User: An arginine on one of the target's strands sits near two loop aspartates, putting opposite charges close together. The target is a PepSY domain-containing protein from Phyllobacteriaceae, and the binder is an antibody Fv.

Target: MRQMLIALAATAGFTAAAFAQPPRDARPLSEILATIEASGDVAYFDEVEWDSDGYWEIEYYRADGGKVKIDVDPVSGETRR

Starting design: VH: EVQLVESGGGLVQPGGSLRLSCAASGFSINGLGMHWVRQAPGKGLEWVASIVPRTGSTSYADSVKGRFTISADTSKNTAYLQMNSLRAEDTAVYYCARQNDDFSAYWGQGTLVTVSS VL: DIQMTQSPSSLSASVGDRVTITCRASQSVLFLVAWYQQKPGKAPKLLIYSADDLESGVPSRFSGSRSGTDFTLTISSLQPEDFATYYCQQDFSYRWTFGQGTKVEIK

Predicted starting complex, target first:
Amino acid sequence: MRQMLIALAATAGFTAAAFAQPPRDARPLSEILATIEASGDVAYFDEVEWDSDGYWEIEYYRADGGKVKIDVDPVSGETRR
Amino acid sequence: EVQLVESGGGLVQPGGSLRLSCAASGFSINGLGMHWVRQAPGKGLEWVASIVPRTGSTSYADSVKGRFTISADTSKNTAYLQMNSLRAEDTAVYYCARQNDDFSAYWGQGTLVTVSS
Amino acid sequence: DIQMTQSPSSLSASVGDRVTITCRASQSVLFLVAWYQQKPGKAPKLLIYSADDLESGVPSRFSGSRSGTDFTLTISSLQPEDFATYYCQQDFSYRWTFGQGTKVEIK
Repeated sequence: MRQMLIALAATAGFTAAAFAQPPRDARPLSEILATIEASGDVAYFDEVEWDSDGYWEIEYYRADGGKVKIDVDPVSGETRR
Repeated sequence: EVQLVESGGGLVQPGGSLRLSCAASGFSINGLGMHWVRQAPGKGLEWVASIVPRTGSTSYADSVKGRFTISADTSKNTAYLQMNSLRAEDTAVYYCARQNDDFSAYWGQGTLVTVSS
Repeated sequence: DIQMTQSPSSLSASVGDRVTITCRASQSVLFLVAWYQQKPGKAPKLLIYSADDLESGVPSRFSGSRSGTDFTLTISSLQPEDFATYYCQQDFSYRWTFGQGTKVEIK
């Protein structure tokens, strides 16, 4: 993903937390996305972004047209609002 | 004011057919999910079918698959449930519901379907 | 399909009691759980959506919470109009599933 491949470039735009990239002990992004796809009726992912506050920002559309936006802890895989 | 009104319920013999309507007012059904949920006398809520009107995508509970068809007519702002090969266990109050983009939902007041000899 | 295991199936309570009803999802549903109140002969009425968002016009004595796949509806001080059956529902999937319901009765 663009954010993973260019994490150093994104660092200059974010000053709130010192998280230019996910921590070393983070779960793979592919595992996080696979968990969401397993039961979420995902039609497609709209955005997957690393937030310098230390979480993944994930947006996807469901098959019924609903848009879900969640923040995911990269280590635990738990969602926050 | 947002409103969903179900109609078309009634008494029908086993093996018969009914068509339920869910007319929406105060919002468009186009692009939003519409659902049918039923409740047999003295029982809990059971999801029956869903449609995304903009795409025509549908899904059905196993208990009704092959017998029931959900559809939508966006020009009439109405969803439908065609129920064929009705059985006694299909006796229930049938509600329509619409899931909103903020994950709240609107519900109708229900229409009774009785399947009996 | 995602199972929603609701407990208890019934409870008896007095006006003024704090009531808690729990619901466990068989897998992650994120925060996408709703709570409904239903009185005899009436349609379900939405109380809580997205785990803890209070529907407009619903009294503040109702609240929801989430811990992982465990969801709780709380009525902080039960009122006479709160005697009803309550259902949890996941809307993480458009294949909706409901808990079996909890009947709250007068003690």

How does the binder meet this site?

Advisor: All structures and binding effects here come from computation, not measurement. Numbering is sequential along each chain; HC and LC mark the binder's heavy and light chains, and unprefixed residues are the target's.

That arginine is Arg62, flanked by Asp41 and Asp64, and both CDR3 loops reach it. LC CDR1 covers Ile70 and Thr79, while LC CDR2 pairs two aspartates with Arg81.

User: What happens with HC Gln99Asp, LC Asp91Gln and LC Phe92Trp?

Advisor: This variant is expected to be a weaker binder than the start. HC Gln99 and the LC Asp91 backbone originally hydrogen-bond to Arg62, and LC Phe92 rests against Ser39 and Gly40. The variant cannot be placed reliably, so the cause is unclear.

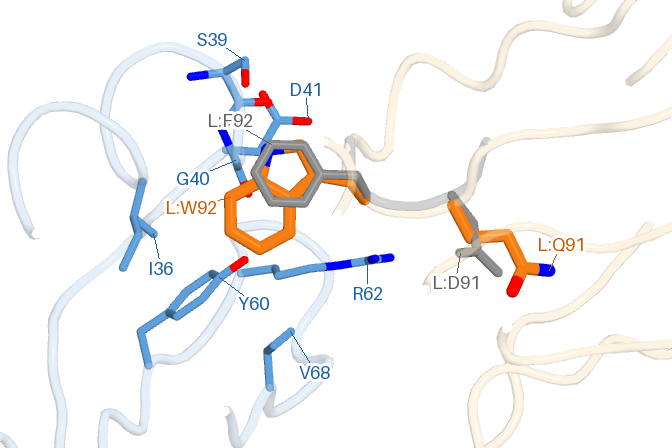
LC Phe92Trp and LC Asp91Gln are overlaid on the earlier pose near Ser39 and Arg62, with old side chains gray, new ones orange and target residues blue. Here and below, any dashes link polar atoms that lie close in one sampled model; the discussion ignores those that don't recur across predictions.

User: And LC Asp53Lys?

Advisor: The prediction is a weaker binder. LC Asp53 forms a salt bridge with Arg81, which lysine would plausibly repel, though no dependable pose shows this. The start remains the running best.

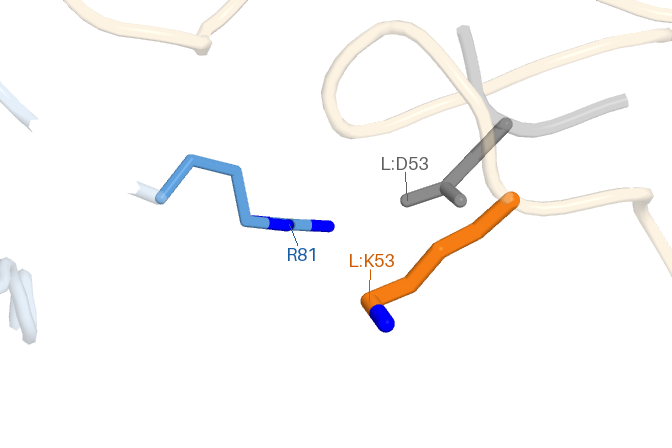
LC Asp53Lys is shown with Arg81.

User: What about HC Ser57Arg, HC Gln99Arg and HC Ala105Tyr?

Advisor: Together they are expected to make a stronger binder, which becomes the running best. In CDR2, HC Arg57 reaches the Gly40 backbone and Ala63, where serine had no steady contact. HC Arg99 trades a hydrogen bond to Arg62 for a salt bridge with Asp64, despite lying near Arg62's positive charge. HC Tyr105, like the alanine, makes no lasting contact. LC Asp91 also gains a salt bridge with Arg62. The credit cannot be divided.

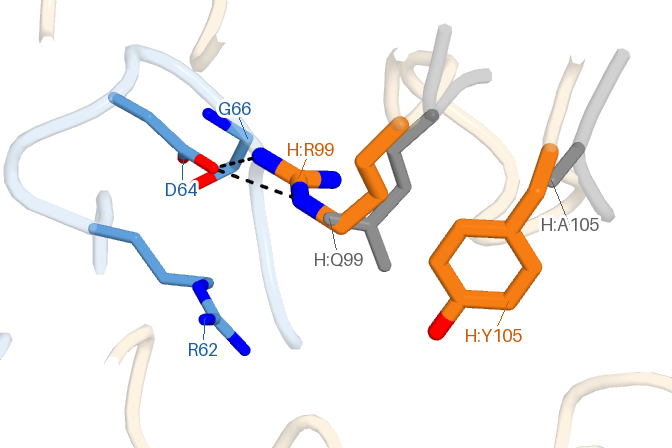
HC Gln99Arg and HC Ala105Tyr are shown with Arg62, Asp64 and Gly66.

User: How does a step with HC Gly31Arg, HC Asp101Asn and LC Phe92Tyr fare?

Advisor: It is expected to bind more weakly than the running best. Both HC residues only graze the region around Gly65, and LC Tyr92 keeps the Ser39 contact. Elsewhere, LC Leu30 leaves Tyr60 and LC Arg66 loses its bond to the Thr79 backbone, suggesting a small shift of the light chain.

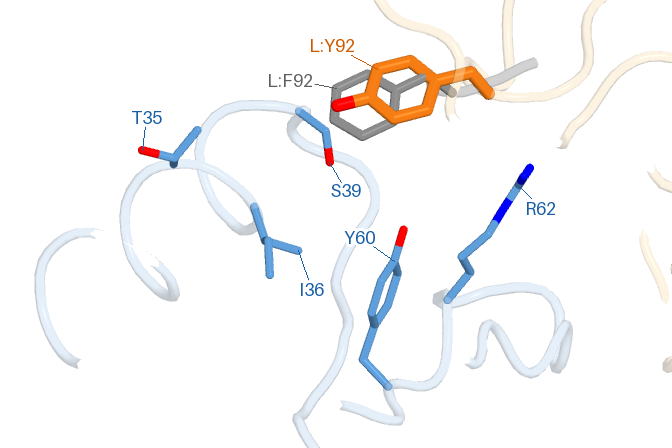
LC Phe92Tyr is shown with Ile36, Ser39 and Tyr60.

User: What does LC Ser93Asp do?

Advisor: A weaker binder is expected. This CDR3 serine lightly touches Ser39, Asp41 and Arg62, whereas aspartate holds no steady contact, perhaps because Asp41 repels it. New bonds form to the Asp64 backbone, but contacts with Ala63, Tyr60 and Arg81 are lost.

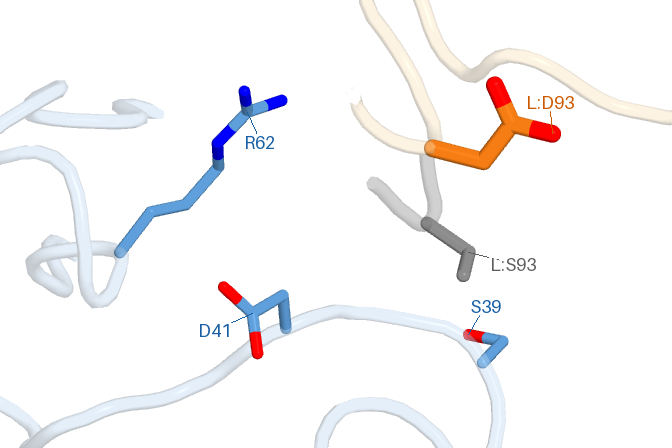
LC Ser93Asp is shown with Ser39, Asp41 and Arg62.

User: And HC Arg99Lys with LC Leu30Tyr and LC Phe31Val?

Advisor: That should be a much weaker binder, by prediction. In the running best, LC Leu30 and LC Phe31 cover the largely hydrophobic patch of Tyr60, Val68 and Ile70. Resizing both may spoil the fit, but the pose is uncertain, and changing HC Arg99, the partner of Asp64, could also contribute.

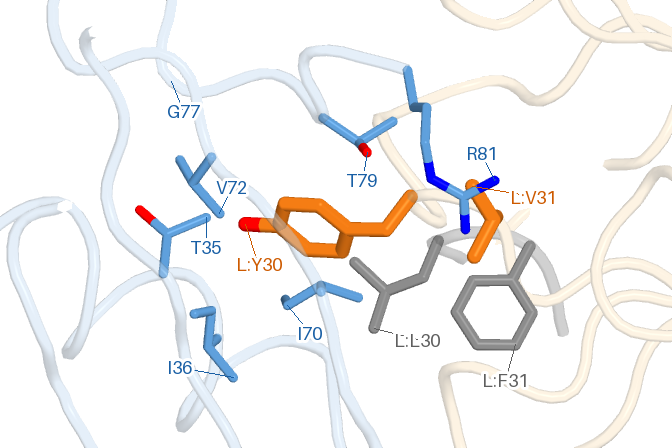
LC Leu30Tyr and LC Phe31Val are shown with Ile70, Thr79 and Arg81.

User: What comes of LC Tyr94Phe?

Advisor: It is expected to be a stronger binder and becomes the running best. The tyrosine lies against Asp41 alone; phenylalanine also touches Arg62, Ala63 and Asp64, and its backbone hydrogen-bonds to Asp41. LC Ser93 gains a bond to Asp41 too. Removing the hydroxyl probably lets the ring settle closer.

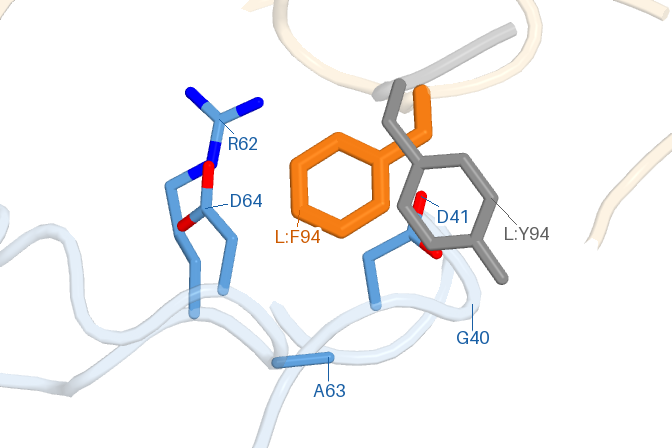
LC Tyr94Phe is shown with Asp41, Arg62, Ala63 and Asp64.

User: What about LC Asp53Gly?

Advisor: Predicted binding is about the same, so the aspartate stays. The salt bridge to Arg81 disappears, but LC Ser50 now leans on that arginine, and LC Phe31 swaps Val68 for Arg80. The bridge seems dispensable, suggesting that lysine's earlier cost comes from its own charge or bulk.

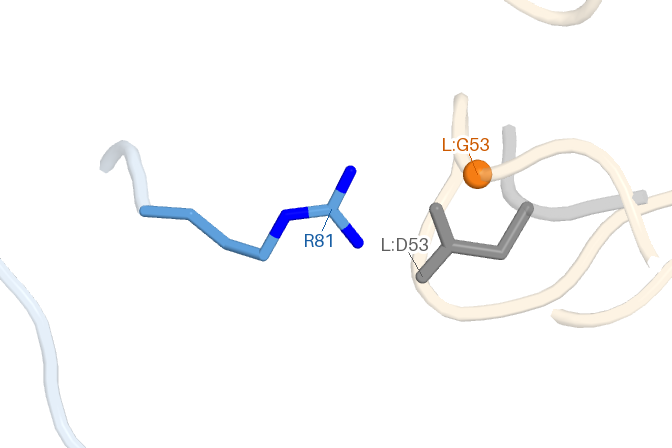
LC Asp53Gly is shown beside Arg81.

User: How about HC Arg99Ser, LC Phe31Tyr and LC Asp52Asn?

Advisor: The set is expected to give a weaker binder. LC Tyr31 keeps the ring's contacts and adds a hydrogen bond to the Lys69 backbone. However, HC Ser99 reduces the Asp64 salt bridge to a hydrogen bond, and LC Asn52 lets go of Arg81. Losing both charge pairs may outweigh the gain.

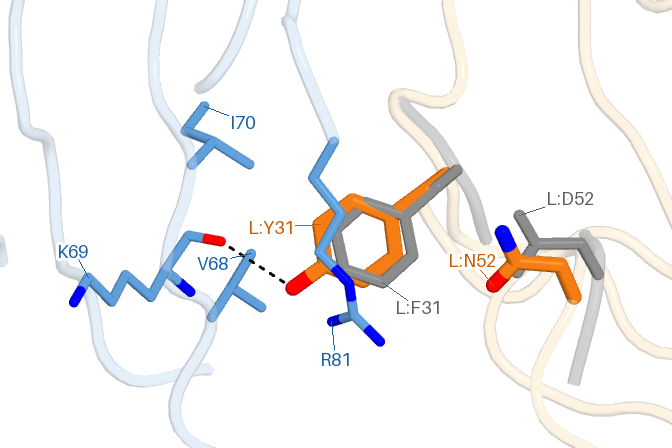
LC Phe31Tyr and LC Asp52Asn are shown with Val68, Lys69, Ile70 and Arg81.

User: And LC Phe92Val alone?

Advisor: The expectation is a far weaker binder. Phenylalanine spans Ile36 and Ser39 on the target's helix, while valine reaches only Ser39. The shorter side chain likely leaves hydrophobic Ile36 uncovered.

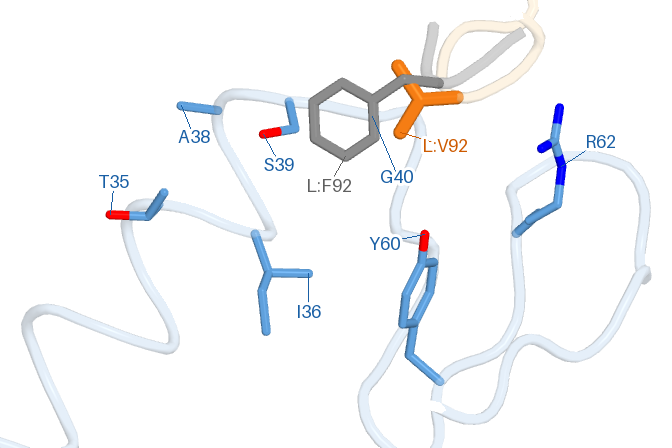
LC Phe92Val is shown with Ile36, Ser39 and Tyr60.

User: What follows from LC Ser93Leu?

Advisor: This mutation is expected to make a much weaker binder. Serine now hydrogen-bonds to Asp41 and the Ser39 backbone; leucine has no hydroxyl and merely rests on Gly40. LC Asp91 ends up near the like-charged Asp64, and contacts with Tyr60 and Thr79 drop away. A small polar residue appears to suit this spot.

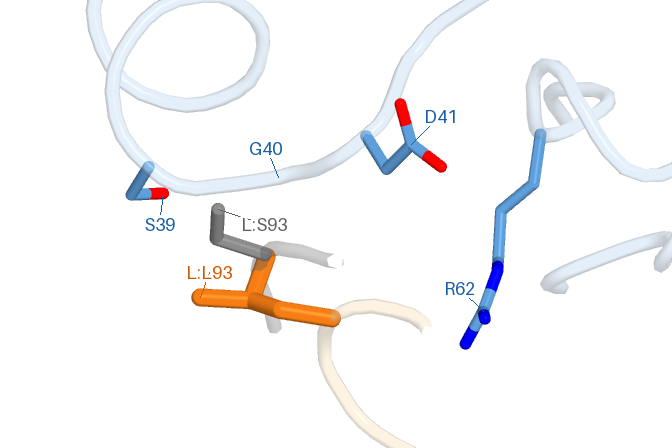
LC Ser93Leu is shown with Ser39, Gly40 and Asp41.

User: Take HC Arg57Gly, LC Asp53Tyr and LC Phe92Leu together.

Advisor: Far weaker binding is predicted. The step removes the arginine reaching Gly40 and Asp41, a salt bridge to Arg81, and the ring on Ile36. With no trustworthy pose, these losses cannot be weighed separately.

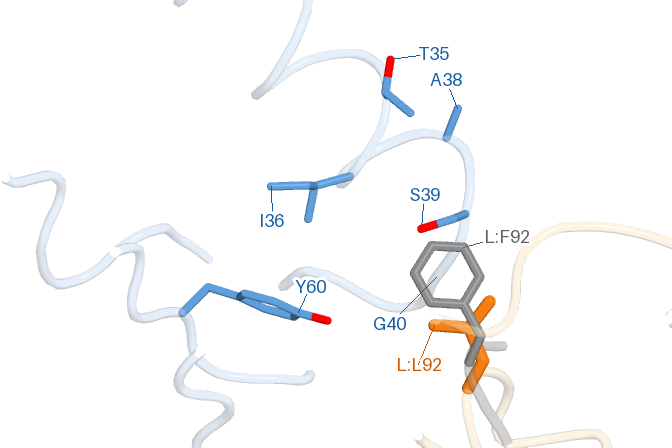
LC Phe92Leu is shown with Ile36, Ser39 and Tyr60.

User: What about LC Ser93Tyr with LC Phe94Ser?

Advisor: The pair is expected to be a much weaker binder. Swapping the small and aromatic positions may crowd Ser39 and Asp41 while uncovering the Arg62 to Asp64 stretch, but the variant's placement is too uncertain to tell.

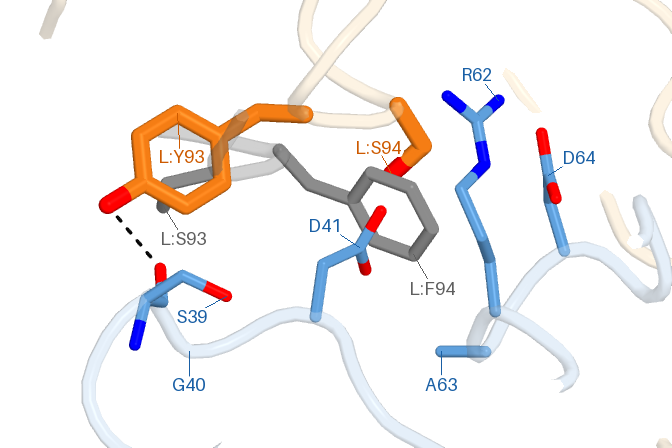
LC Ser93Tyr and LC Phe94Ser are shown with Ser39, Asp41, Arg62 and Asp64.

User: And HC Gly33Lys with HC Arg99Ala?

Advisor: A stronger binder is expected, and it takes over as the running best. In CDR1, HC Gly33 offers only a backbone bond to Asp64; lysine lies along Asp64 and forms a salt bridge with Asp41, though it is near Arg62. HC Ala99 gives up its predecessor's salt bridge and just brushes Asp64. Moving the positive charge may serve the acidic loops better, but neither mutation is tested alone.

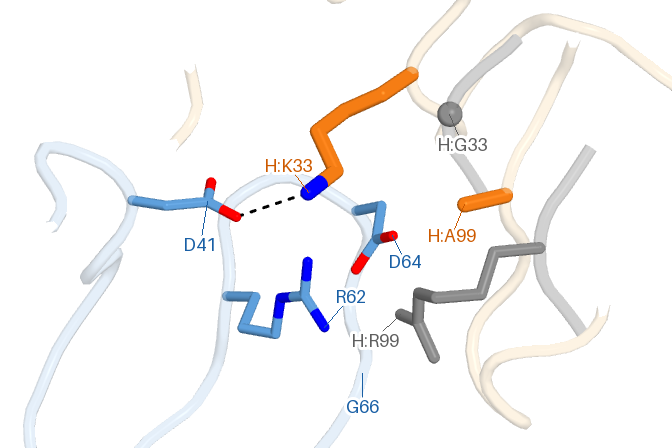
HC Gly33Lys and HC Arg99Ala are shown with Asp41, Arg62 and Asp64.

User: How do HC Asp101Ser, LC Leu30Val and LC Asp91Asn fare?

Advisor: They are expected to yield a far weaker binder. LC Val30 keeps Ile70 but loses Tyr60 and Thr79. LC Asn91 still hydrogen-bonds to Arg62, without the salt bridge, and HC Ser101 drops faint contacts around Gly65. Either LC loss could plausibly matter.

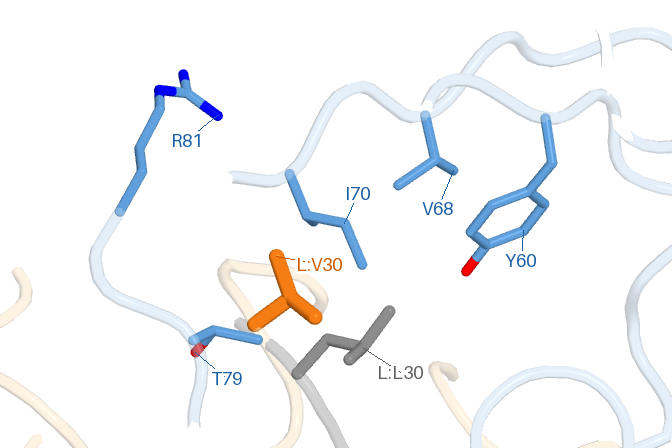
LC Leu30Val is shown with Tyr60, Ile70 and Thr79.

User: What does LC Asp91Tyr do?

Advisor: It is expected to be a much weaker binder. The backbone bond to Arg62 survives, but the salt bridge goes, and LC Leu30 slips off Tyr60. Since asparagine and tyrosine both lack the charge, a carboxylate here is likely important, although tyrosine's bulk may add to the cost.

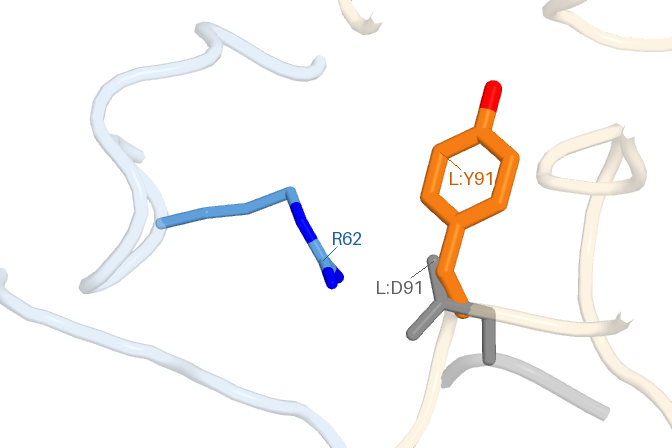
LC Asp91Tyr is shown beside Arg62.

User: Which design comes out on top, and what does this target want?

Advisor: The best design carries HC Gly33Lys, HC Ser57Arg, HC Gln99Ala, HC Ala105Tyr and LC Tyr94Phe. It is expected to be a far stronger binder than the start, and its interface is modelled with confidence.

Final design: VH: EVQLVESGGGLVQPGGSLRLSCAASGFSINGLKMHWVRQAPGKGLEWVASIVPRTGRTSYADSVKGRFTISADTSKNTAYLQMNSLRAEDTAVYYCARANDDFSYYWGQGTLVTVSS VL: DIQMTQSPSSLSASVGDRVTITCRASQSVLFLVAWYQQKPGKAPKLLIYSADDLESGVPSRFSGSRSGTDFTLTISSLQPEDFATYYCQQDFSFRWTFGQGTKVEIK

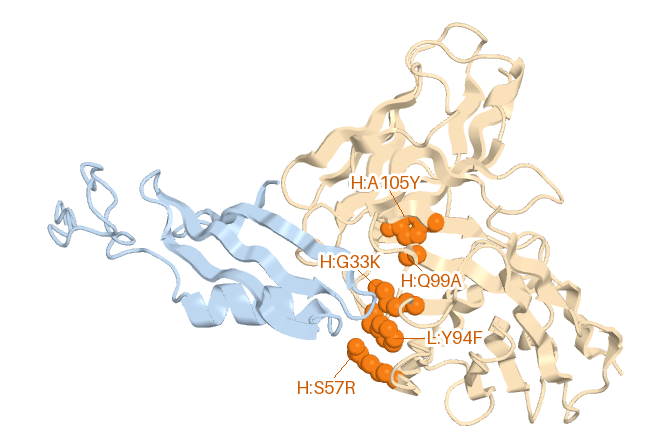
The whole final complex has the target in pale blue, the binder in pale orange and side chains that differ from the start as orange spheres.

The predictions favor an LC CDR3 with aspartate at 91 for Arg62, phenylalanine at 92 for Ile36 and Ser39, serine at 93 for the Ser39 backbone, and phenylalanine at 94 against Asp41. Single mutations support each of these.

On evidence from combined mutations, they also favor HC Lys33 and HC Arg57 by the acidic loops, with a small HC Ala99 alongside the lysine. LC Leu30 and LC Phe31 cover the patch around Ile70, and LC Asp52 pairs with Arg81.

They disfavor lysine at LC 53 facing Arg81, loss of the charge at LC 91, a smaller side chain at LC 92, and an acidic or bulky one at LC 93.